Interviewer: One target lysine sits between two binder aspartates, with a tyrosine resting against it. It belongs to an HMA domain-containing protein from Spirochaetia, possibly shown here as a single domain, and the binder is a nanobody.

The target is: MKTTLITEGMHCNGCETRMVNALNQIEDIQNAKADAKSGKVVIKHAKEETIEEAKRLIVEIGFEVKE

The starting nanobody is: QLQLVESGGGLVQAGGSLRLSCTASGSTDVMGWFRQGPGKEREFVASIDVDDGDTYYVDSVKGRFTISRDNAKNTLYLQMNSLKSEDTAVYYCAAKDASSPYTGWHWGKGTRVTVSS

Backbone model:
């Protein structure tokens, strides 16, 4: 399943890379994509609870989750 | 066990091009490329969804790199154009095993790309 999160804080060169590198460390995430301009983060995952882990990680690395 | 074998690395001049290949031994759900530069952590570069062909690239390579896949050969490619010295890294083929997608990325041995001025 795919979940789209809306985030804030990706305002730099390499912010997309930091986001996707971090998210791809989560084993249950099959793939993660980020667009800094829109703040959208698309996560392909198998378990619904994986999204709560992803949200916590996004905040931990310095970004904000709006949705 | 899913096996990934990369090839195509080498020494290339800045502004030049290089094409990497990776052959998978089994069914994959997502394939992609990561790279690890000197003194850096391994970082995501690009991915392709096997089923629908959807591609994604990190901002540092957009417009320069093209990921593609030959379904008949079960082979992943990375066409790298307009190479820069910061692209110097060991490039790893990576894939999610279609039969066990929750076990993390499977990795190849890596192929070295050196971009010289």
């Amino acid at each position: 399943m795919k979940t789209t999160l809306i985030t804030e804080g990706m305002h730099c060169n390499g912010c997309e890379t930091r986001m996707v590198n971090a998210l791809n460390q989560i084993e249950d995430i099959q793939n993660a994509k980020a667009d800094a301009k829109s703040g959208k983060v698309v996560i392909k995952h198998a378990k619904e609870e994986t999204i709560e882990e992803a949200k916590r990680l996004i905040v931990e690395i310095g970004f904000e989750v709006k949705e | 066990q899913l096996q990934l074998v990369e090839s195509g690395g080498g020494l290339v001049q800045a502004g030049g091009s290089l094409r990497l290949s990776c052959t998978a031994s089994g069914s994959t759900d997502v394939m992609g490329w990561f790279r690890q530069g000197p003194g850096k952590e391994r970082e995501f570069v690009a991915s392709i969804d096997v089923d629908d062909g959807d591609t994604y690239y990190v901002d540092s390579v957009k417009g320069r790199f093209t990921i593609s896949r030959d379904n008949a050969k079960n082979t992943l490619y990375l066409q790298m154009n307009s190479l820069k010295s910061e692209d110097t890294a060991v490039y790893y083929c990576a894939a999610k095993d279609a039969s066990s997608p929750y076990t993390g990325w499977h990795w190849g041995k890596g192929t070295r790309v050196t971009v010289s001025s």

How should we read the effect of a substitution?

Designer: Structures and outcomes alike are computed, not measured, with each predicted complex judged at its binding interface. Numbering runs sequentially along each chain, without an antibody scheme. Each variant is made from the best design so far, the incumbent, and compared with it.

Interviewer: What does Asp54Gly do, in the binder's CDR2 loop?

Designer: It is predicted to impair binding. Asp54 forms a salt bridge with that lysine, target Lys33, and the glycine variant has no reliable placement on the target. Glycine removes the charge and frees the backbone, and either could contribute.

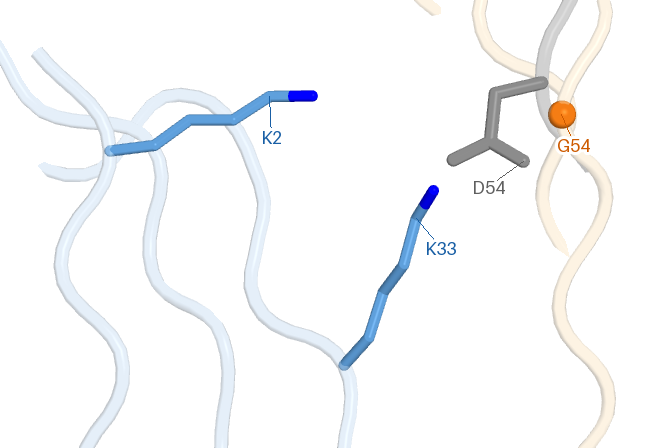
Asp54Gly near target Lys2 and Lys33, with the old side chain in gray, the new residue in orange and target residues in blue. Throughout, dashed lines are the polar contacts of just the one model drawn; the text goes by what most predictions agree on, which may be fewer bonds.

Interviewer: And Pro101Asn, in CDR3?

Designer: The modelled interface deteriorates. Pro101 only grazes target Glu27 and Gln30, yet with asparagine the binding pose becomes uncertain. Those contacts explain little, so I suspect the proline ring helps shape the loop.

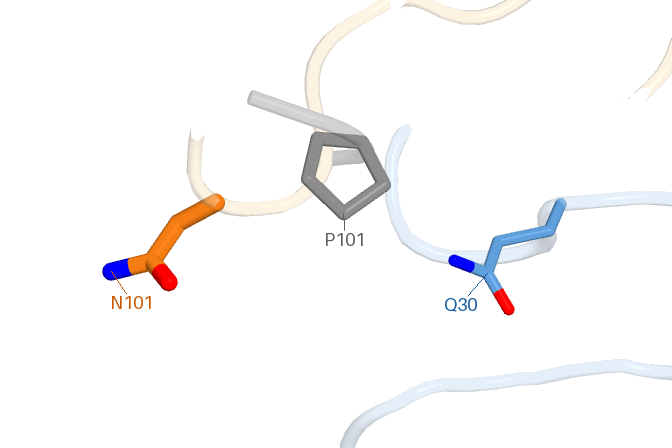
Pro101Asn near target Gln30, with the variant laid onto the earlier design's pose.

Interviewer: What about Asp54Leu?

Designer: That is a far poorer predicted binder, with no dependable pose. Leucine is roughly the shape of aspartate but cannot replace its salt bridge to target Lys33. Together with the glycine result, this suggests that the position benefits from a polar interaction.

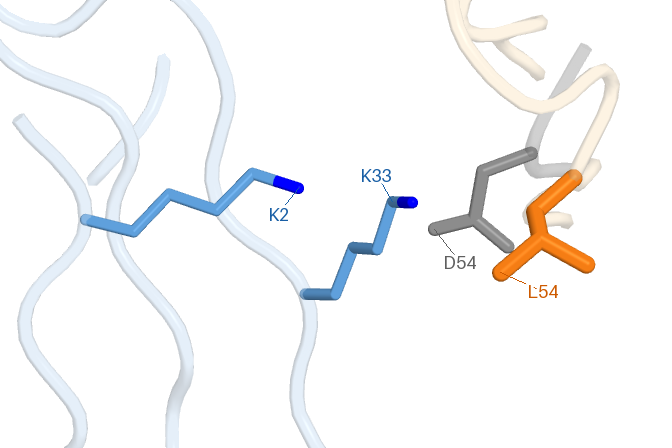
Asp54Leu beside target Lys2 and Lys33.

Interviewer: How does Asp29Ala + Thr103Leu fare, across CDR1 and CDR3?

Designer: Predicted binding is about unchanged, and the starting design remains the incumbent. Asp29 hydrogen-bonds to target Gln30 and forms a salt bridge with target Lys44, whereas alanine merely brushes Gln30. Position 103 skims target Glu27 with either side chain. Meanwhile, binder Tyr102 gains a backbone-to-backbone hydrogen bond with target Asp28. That may offset the losses, though the effects of the two substitutions cannot be separated.

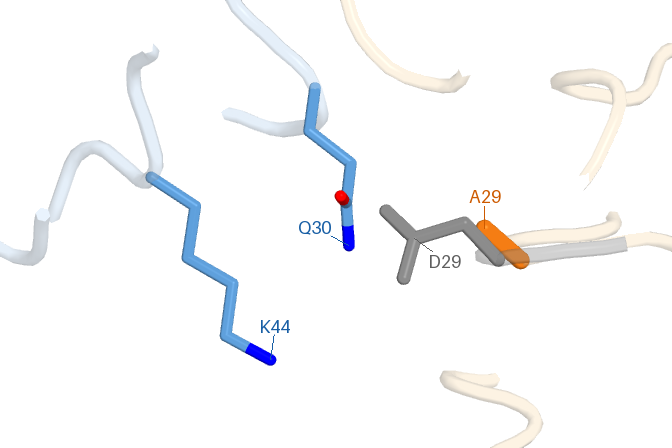
Asp29Ala with target Gln30 and Lys44.

Interviewer: What happens with Asp54Lys + Tyr56Phe, in and just after CDR2?

Designer: The modelled interface improves, and this variant becomes the incumbent. Position 54 gives up its salt bridge to target Lys33, while the longer, positive lysine pairs with target Glu16 on the helix and hydrogen-bonds to the backbone of target Ala34. Tyr56 lies against target Val20, Lys33 and Ala34 and bonds to that same backbone. Phenylalanine, lacking the hydroxyl, loses the bond and rests on target Glu16, Thr17 and Val20.

The pose also shifts. Binder Phe44 now packs against target Thr17 and Asn21, losing its contact with Val20 and its backbone hydrogen bond to Asn21. Binder Glu43 leaves target Thr17, and binder Asp49 gains a hydrogen bond to target Asn31. The new charge pair may favor this arrangement, but this variant alone cannot credit either substitution.

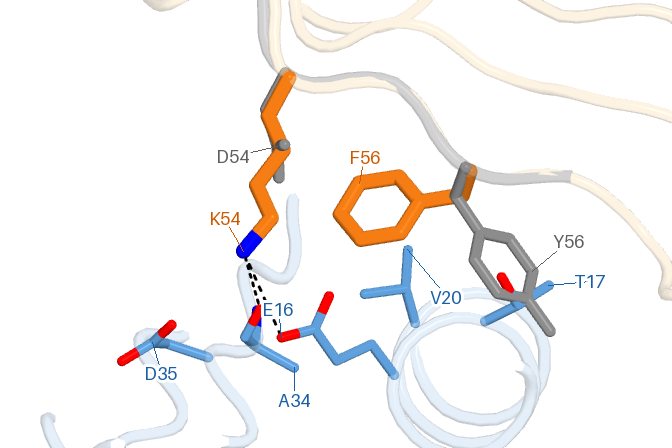
Asp54Lys + Tyr56Phe with target Glu16, Thr17, Val20 and Ala34, the old binder laid onto the new pose.

Interviewer: What does Gly104Tyr do in CDR3?

Designer: It is predicted to impair binding severely. Gly104 hardly meets target Glu27, and the tyrosine variant cannot be placed with confidence. The loop may need glycine's flexibility, or may lack room for a ring.

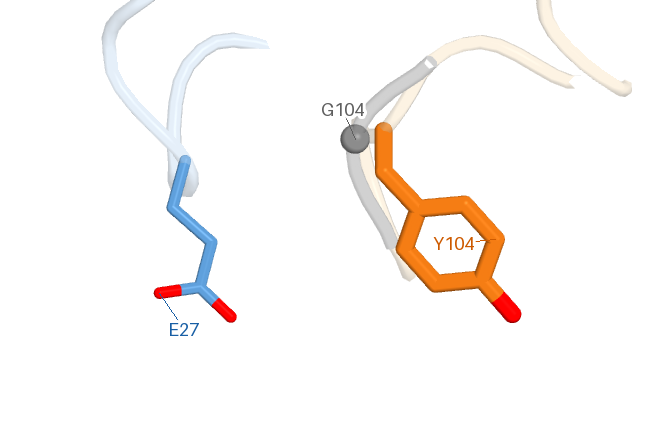
Gly104Tyr beside target Glu27.

Interviewer: And Thr103Tyr, next door?

Designer: The modelled interface deteriorates sharply. Thr103 makes only glancing contact with target Glu27 and Gln30, so lost contacts hardly explain why the pose becomes unreliable. Leucine is tolerated here in the earlier pair, on the starting design, so the trouble may be the larger, rigid ring or the shifted pose.

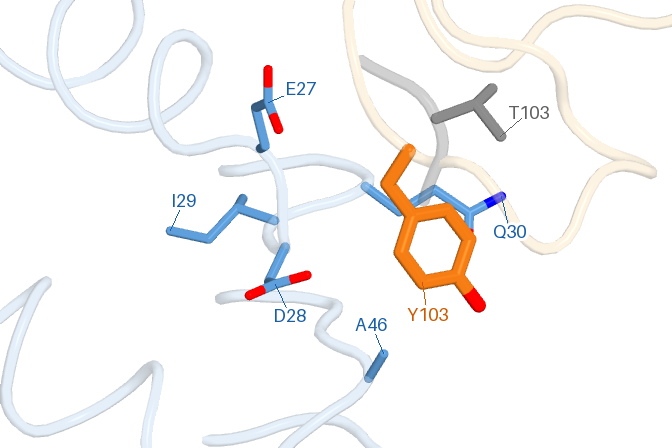
Thr103Tyr among target Glu27, Asp28, Ile29, Gln30 and Ala46.

Interviewer: How about Asp29Ser?

Designer: It is a much poorer predicted binder, without a trustworthy pose. In the incumbent, Asp29 packs against and hydrogen-bonds to target Gln30, and pairs with target Lys44. Serine is shorter and neutral, so it cannot keep that salt bridge. Yet the earlier alanine variant also loses the bridge, at no net cost. The aspartate's value may therefore depend on the pose or on accompanying substitutions.

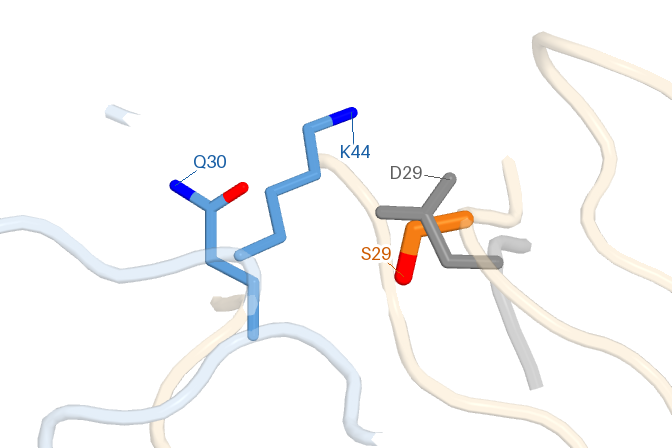
Asp29Ser with target Gln30 and Lys44.

Interviewer: What comes of Lys96Ser + Pro101Thr, both in CDR3?

Designer: The pair is predicted to impair binding greatly. Lys96 hydrogen-bonds to the backbones of target Asn24 and Ile29 and lies along Asn24 and Gln30, while Pro101 now rests on Gln30 too. The variant's placement is uncertain. Serine probably cannot reach those backbone carbonyls, and threonine relaxes proline's constraint, but either could be responsible.

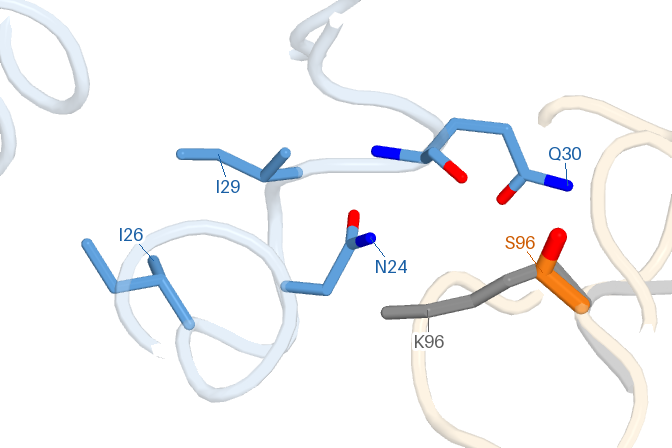
Lys96Ser near target Asn24, Ile26, Ile29 and Gln30, with the variant laid onto the earlier design's pose.

Interviewer: And Asp52Glu + Tyr102Ser, in CDR2 and CDR3?

Designer: The modelled interface deteriorates badly, leaving no clear pose. Asp52 forms a salt bridge with target Lys33. Tyr102 covers target Gln30, His45 and Ala46, and its backbone hydrogen-bonds to Gln30. Glutamate keeps the charge but lengthens the reach, while serine removes a broad packing surface. Losing the ring looks more drastic, although nothing isolates it.

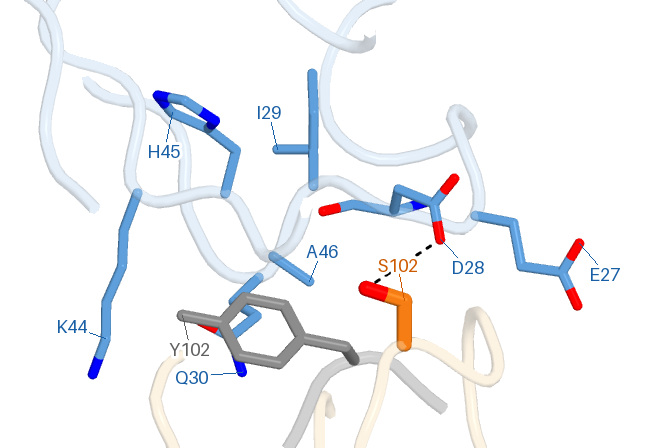
Tyr102Ser among target residues including Gln30, His45 and Ala46.

Interviewer: What about Asp97Trp + Gly104Ala, within CDR3?

Designer: This is a far poorer predicted binder, and its position on the target is unresolved. Asp97 hydrogen-bonds through its backbone to target Gln30, and Gly104 just grazes target Glu27. Tryptophan could in principle keep a backbone bond, so I infer that added bulk at one or both positions distorts the loop.

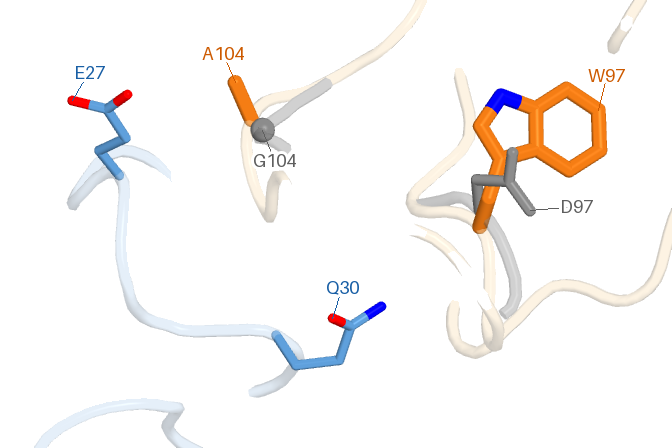
Asp97Trp + Gly104Ala near target Glu27 and Gln30.

Interviewer: How does Val30Ala + Thr103Leu turn out?

Designer: It is predicted to impair binding heavily, and no convincing pose emerges. Val30, in CDR1, sits against target Asn31, and alanine offers less surface there. Thr103 only skims target Glu27 and Gln30. The earlier tolerance of Thr103Leu casts suspicion on the lost valine, but that result involves a different incumbent and partner substitution.

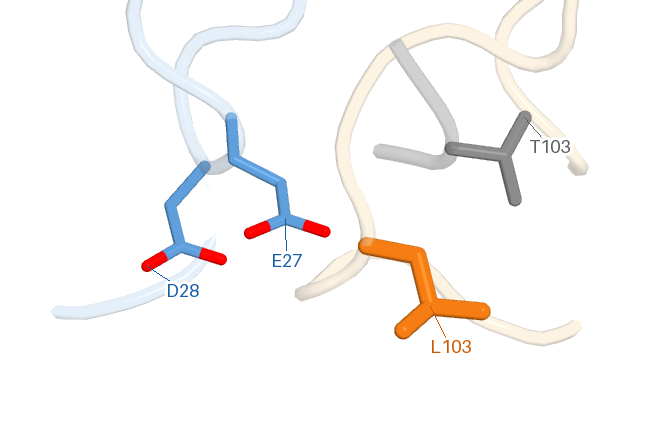
Thr103Leu beside target Glu27 and Asp28.

Interviewer: What does Phe56Tyr do?

Designer: It is predicted to improve binding greatly, and the variant becomes the incumbent. The ring keeps its packing against target Glu16, Thr17 and Val20, and the restored hydroxyl adds a hydrogen bond to the backbone of target Ala34. As the hydroxyl is the only chemical difference, that bond is the likely reason. This also suggests that the earlier pair gains through Asp54Lys, despite Tyr56Phe.

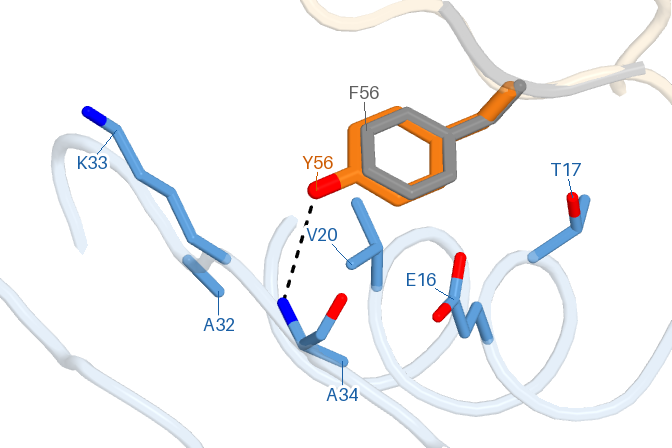
Phe56Tyr with target Glu16, Thr17, Val20 and Ala34.

Interviewer: And Gly104Tyr on this incumbent?

Designer: The modelled interface deteriorates steeply. Glycine's faint contact with target Glu27 gives way to a tyrosine with no consistent target partner. Binder Lys96 and Pro101 stop packing against target Gln30, and binder Tyr102 loses its backbone hydrogen bond to it. There are gains: binder Ser100 bonds to Gln30 through its backbone, and binder Asp52 and Asp59 pack against target Lys33 and Asn13, respectively. These apparently fail to make up for a disturbed CDR3.

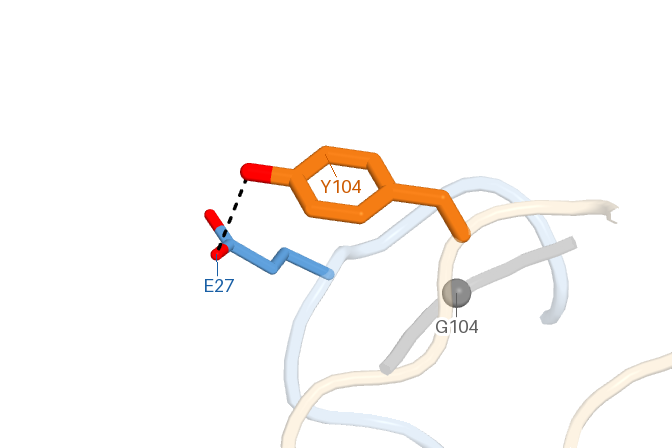
Gly104Tyr with target Glu27.

Interviewer: What happens with Lys96Leu?

Designer: It is a much poorer predicted binder, with no reliable pose. Leucine might mimic some of lysine's packing against target Asn24 and Gln30, but its side chain cannot donate hydrogen bonds to the backbones of Asn24 and Ile29. That points to a need for both length and an amino tip, consistent with the earlier variant carrying serine here.

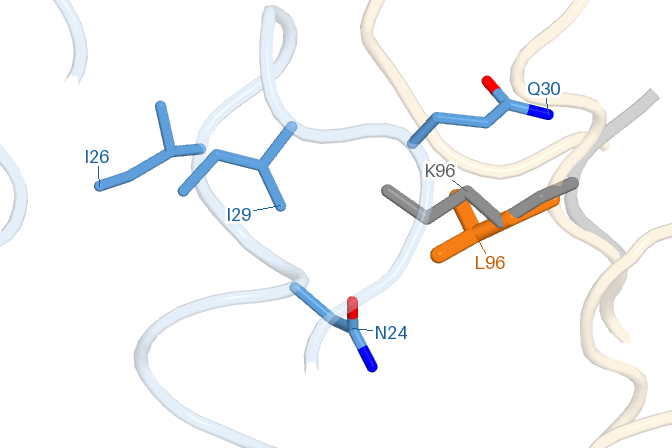
Lys96Leu near target Asn24, Ile26, Ile29 and Gln30, with the variant laid onto the earlier design's pose.

Interviewer: How about Tyr102Trp + Trp105Leu, in CDR3?

Designer: Together they are predicted to impair binding severely, and the pose is left in doubt. Tyr102 fits against target Asp28, Gln30, Lys44, His45 and Ala46, with its backbone bond to Gln30. Trp105 lies on target Asn24 and hydrogen-bonds to its backbone. Tryptophan may be too large at 102, while leucine at 105 lacks both the flat ring and its hydrogen-bond donor. Either could account for the loss.

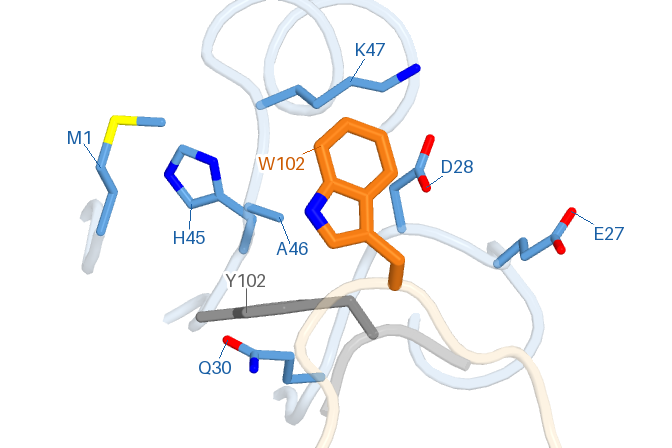
Tyr102Trp among target residues including Asp28, Gln30, His45 and Ala46.

Interviewer: Which design comes out best overall?

Designer: The incumbent after Phe56Tyr. With tyrosine restored, it differs from the start only by Asp54Lys, and it is a far better predicted binder with a confidently modelled interface.

Its sequence is: QLQLVESGGGLVQAGGSLRLSCTASGSTDVMGWFRQGPGKEREFVASIDVDDGKTYYVDSVKGRFTISRDNAKNTLYLQMNSLKSEDTAVYYCAAKDASSPYTGWHWGKGTRVTVSS

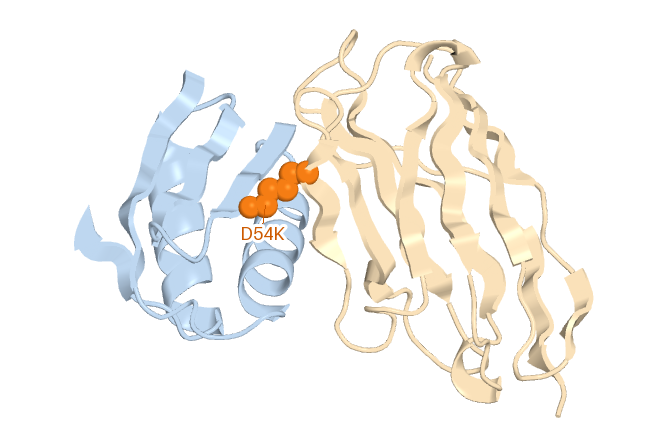
The whole final complex, with the target in pale blue, the binder in pale orange and the Asp54Lys side chain as orange spheres.

Interviewer: So what does this target want from a binder?

Designer: The predictions favor two patches. In the first, binder position 54 carries a long, positive side chain that reaches target Glu16, and position 56 a tyrosine whose ring lies on the helix. Both hydrogen-bond to the backbone of target Ala34. Nearby, binder Asp49 and Asp52 supply negative charge for target Lys33, and binder Phe44 rests on target Thr17 and Asn21, though no variant isolates these three.

The second patch surrounds target Gln30. Here the predictions favor keeping binder Lys96 to reach the target backbone, Pro101 and Gly104 probably for loop shape, and the aromatic Tyr102 and Trp105 for packing. From CDR1, the acidic Asp29 meets target Lys44 and Val30 covers target Asn31. The evidence for binder positions 30, 102 and 105 comes only from paired substitutions.

The predictions disfavor glycine or leucine at 54, losing the hydroxyl at 56, serine at 29, leucine at 96, asparagine at 101 and tyrosine at 103 or 104. A loop residue that scarcely meets the target is not necessarily free to change, since it may position the residues that do.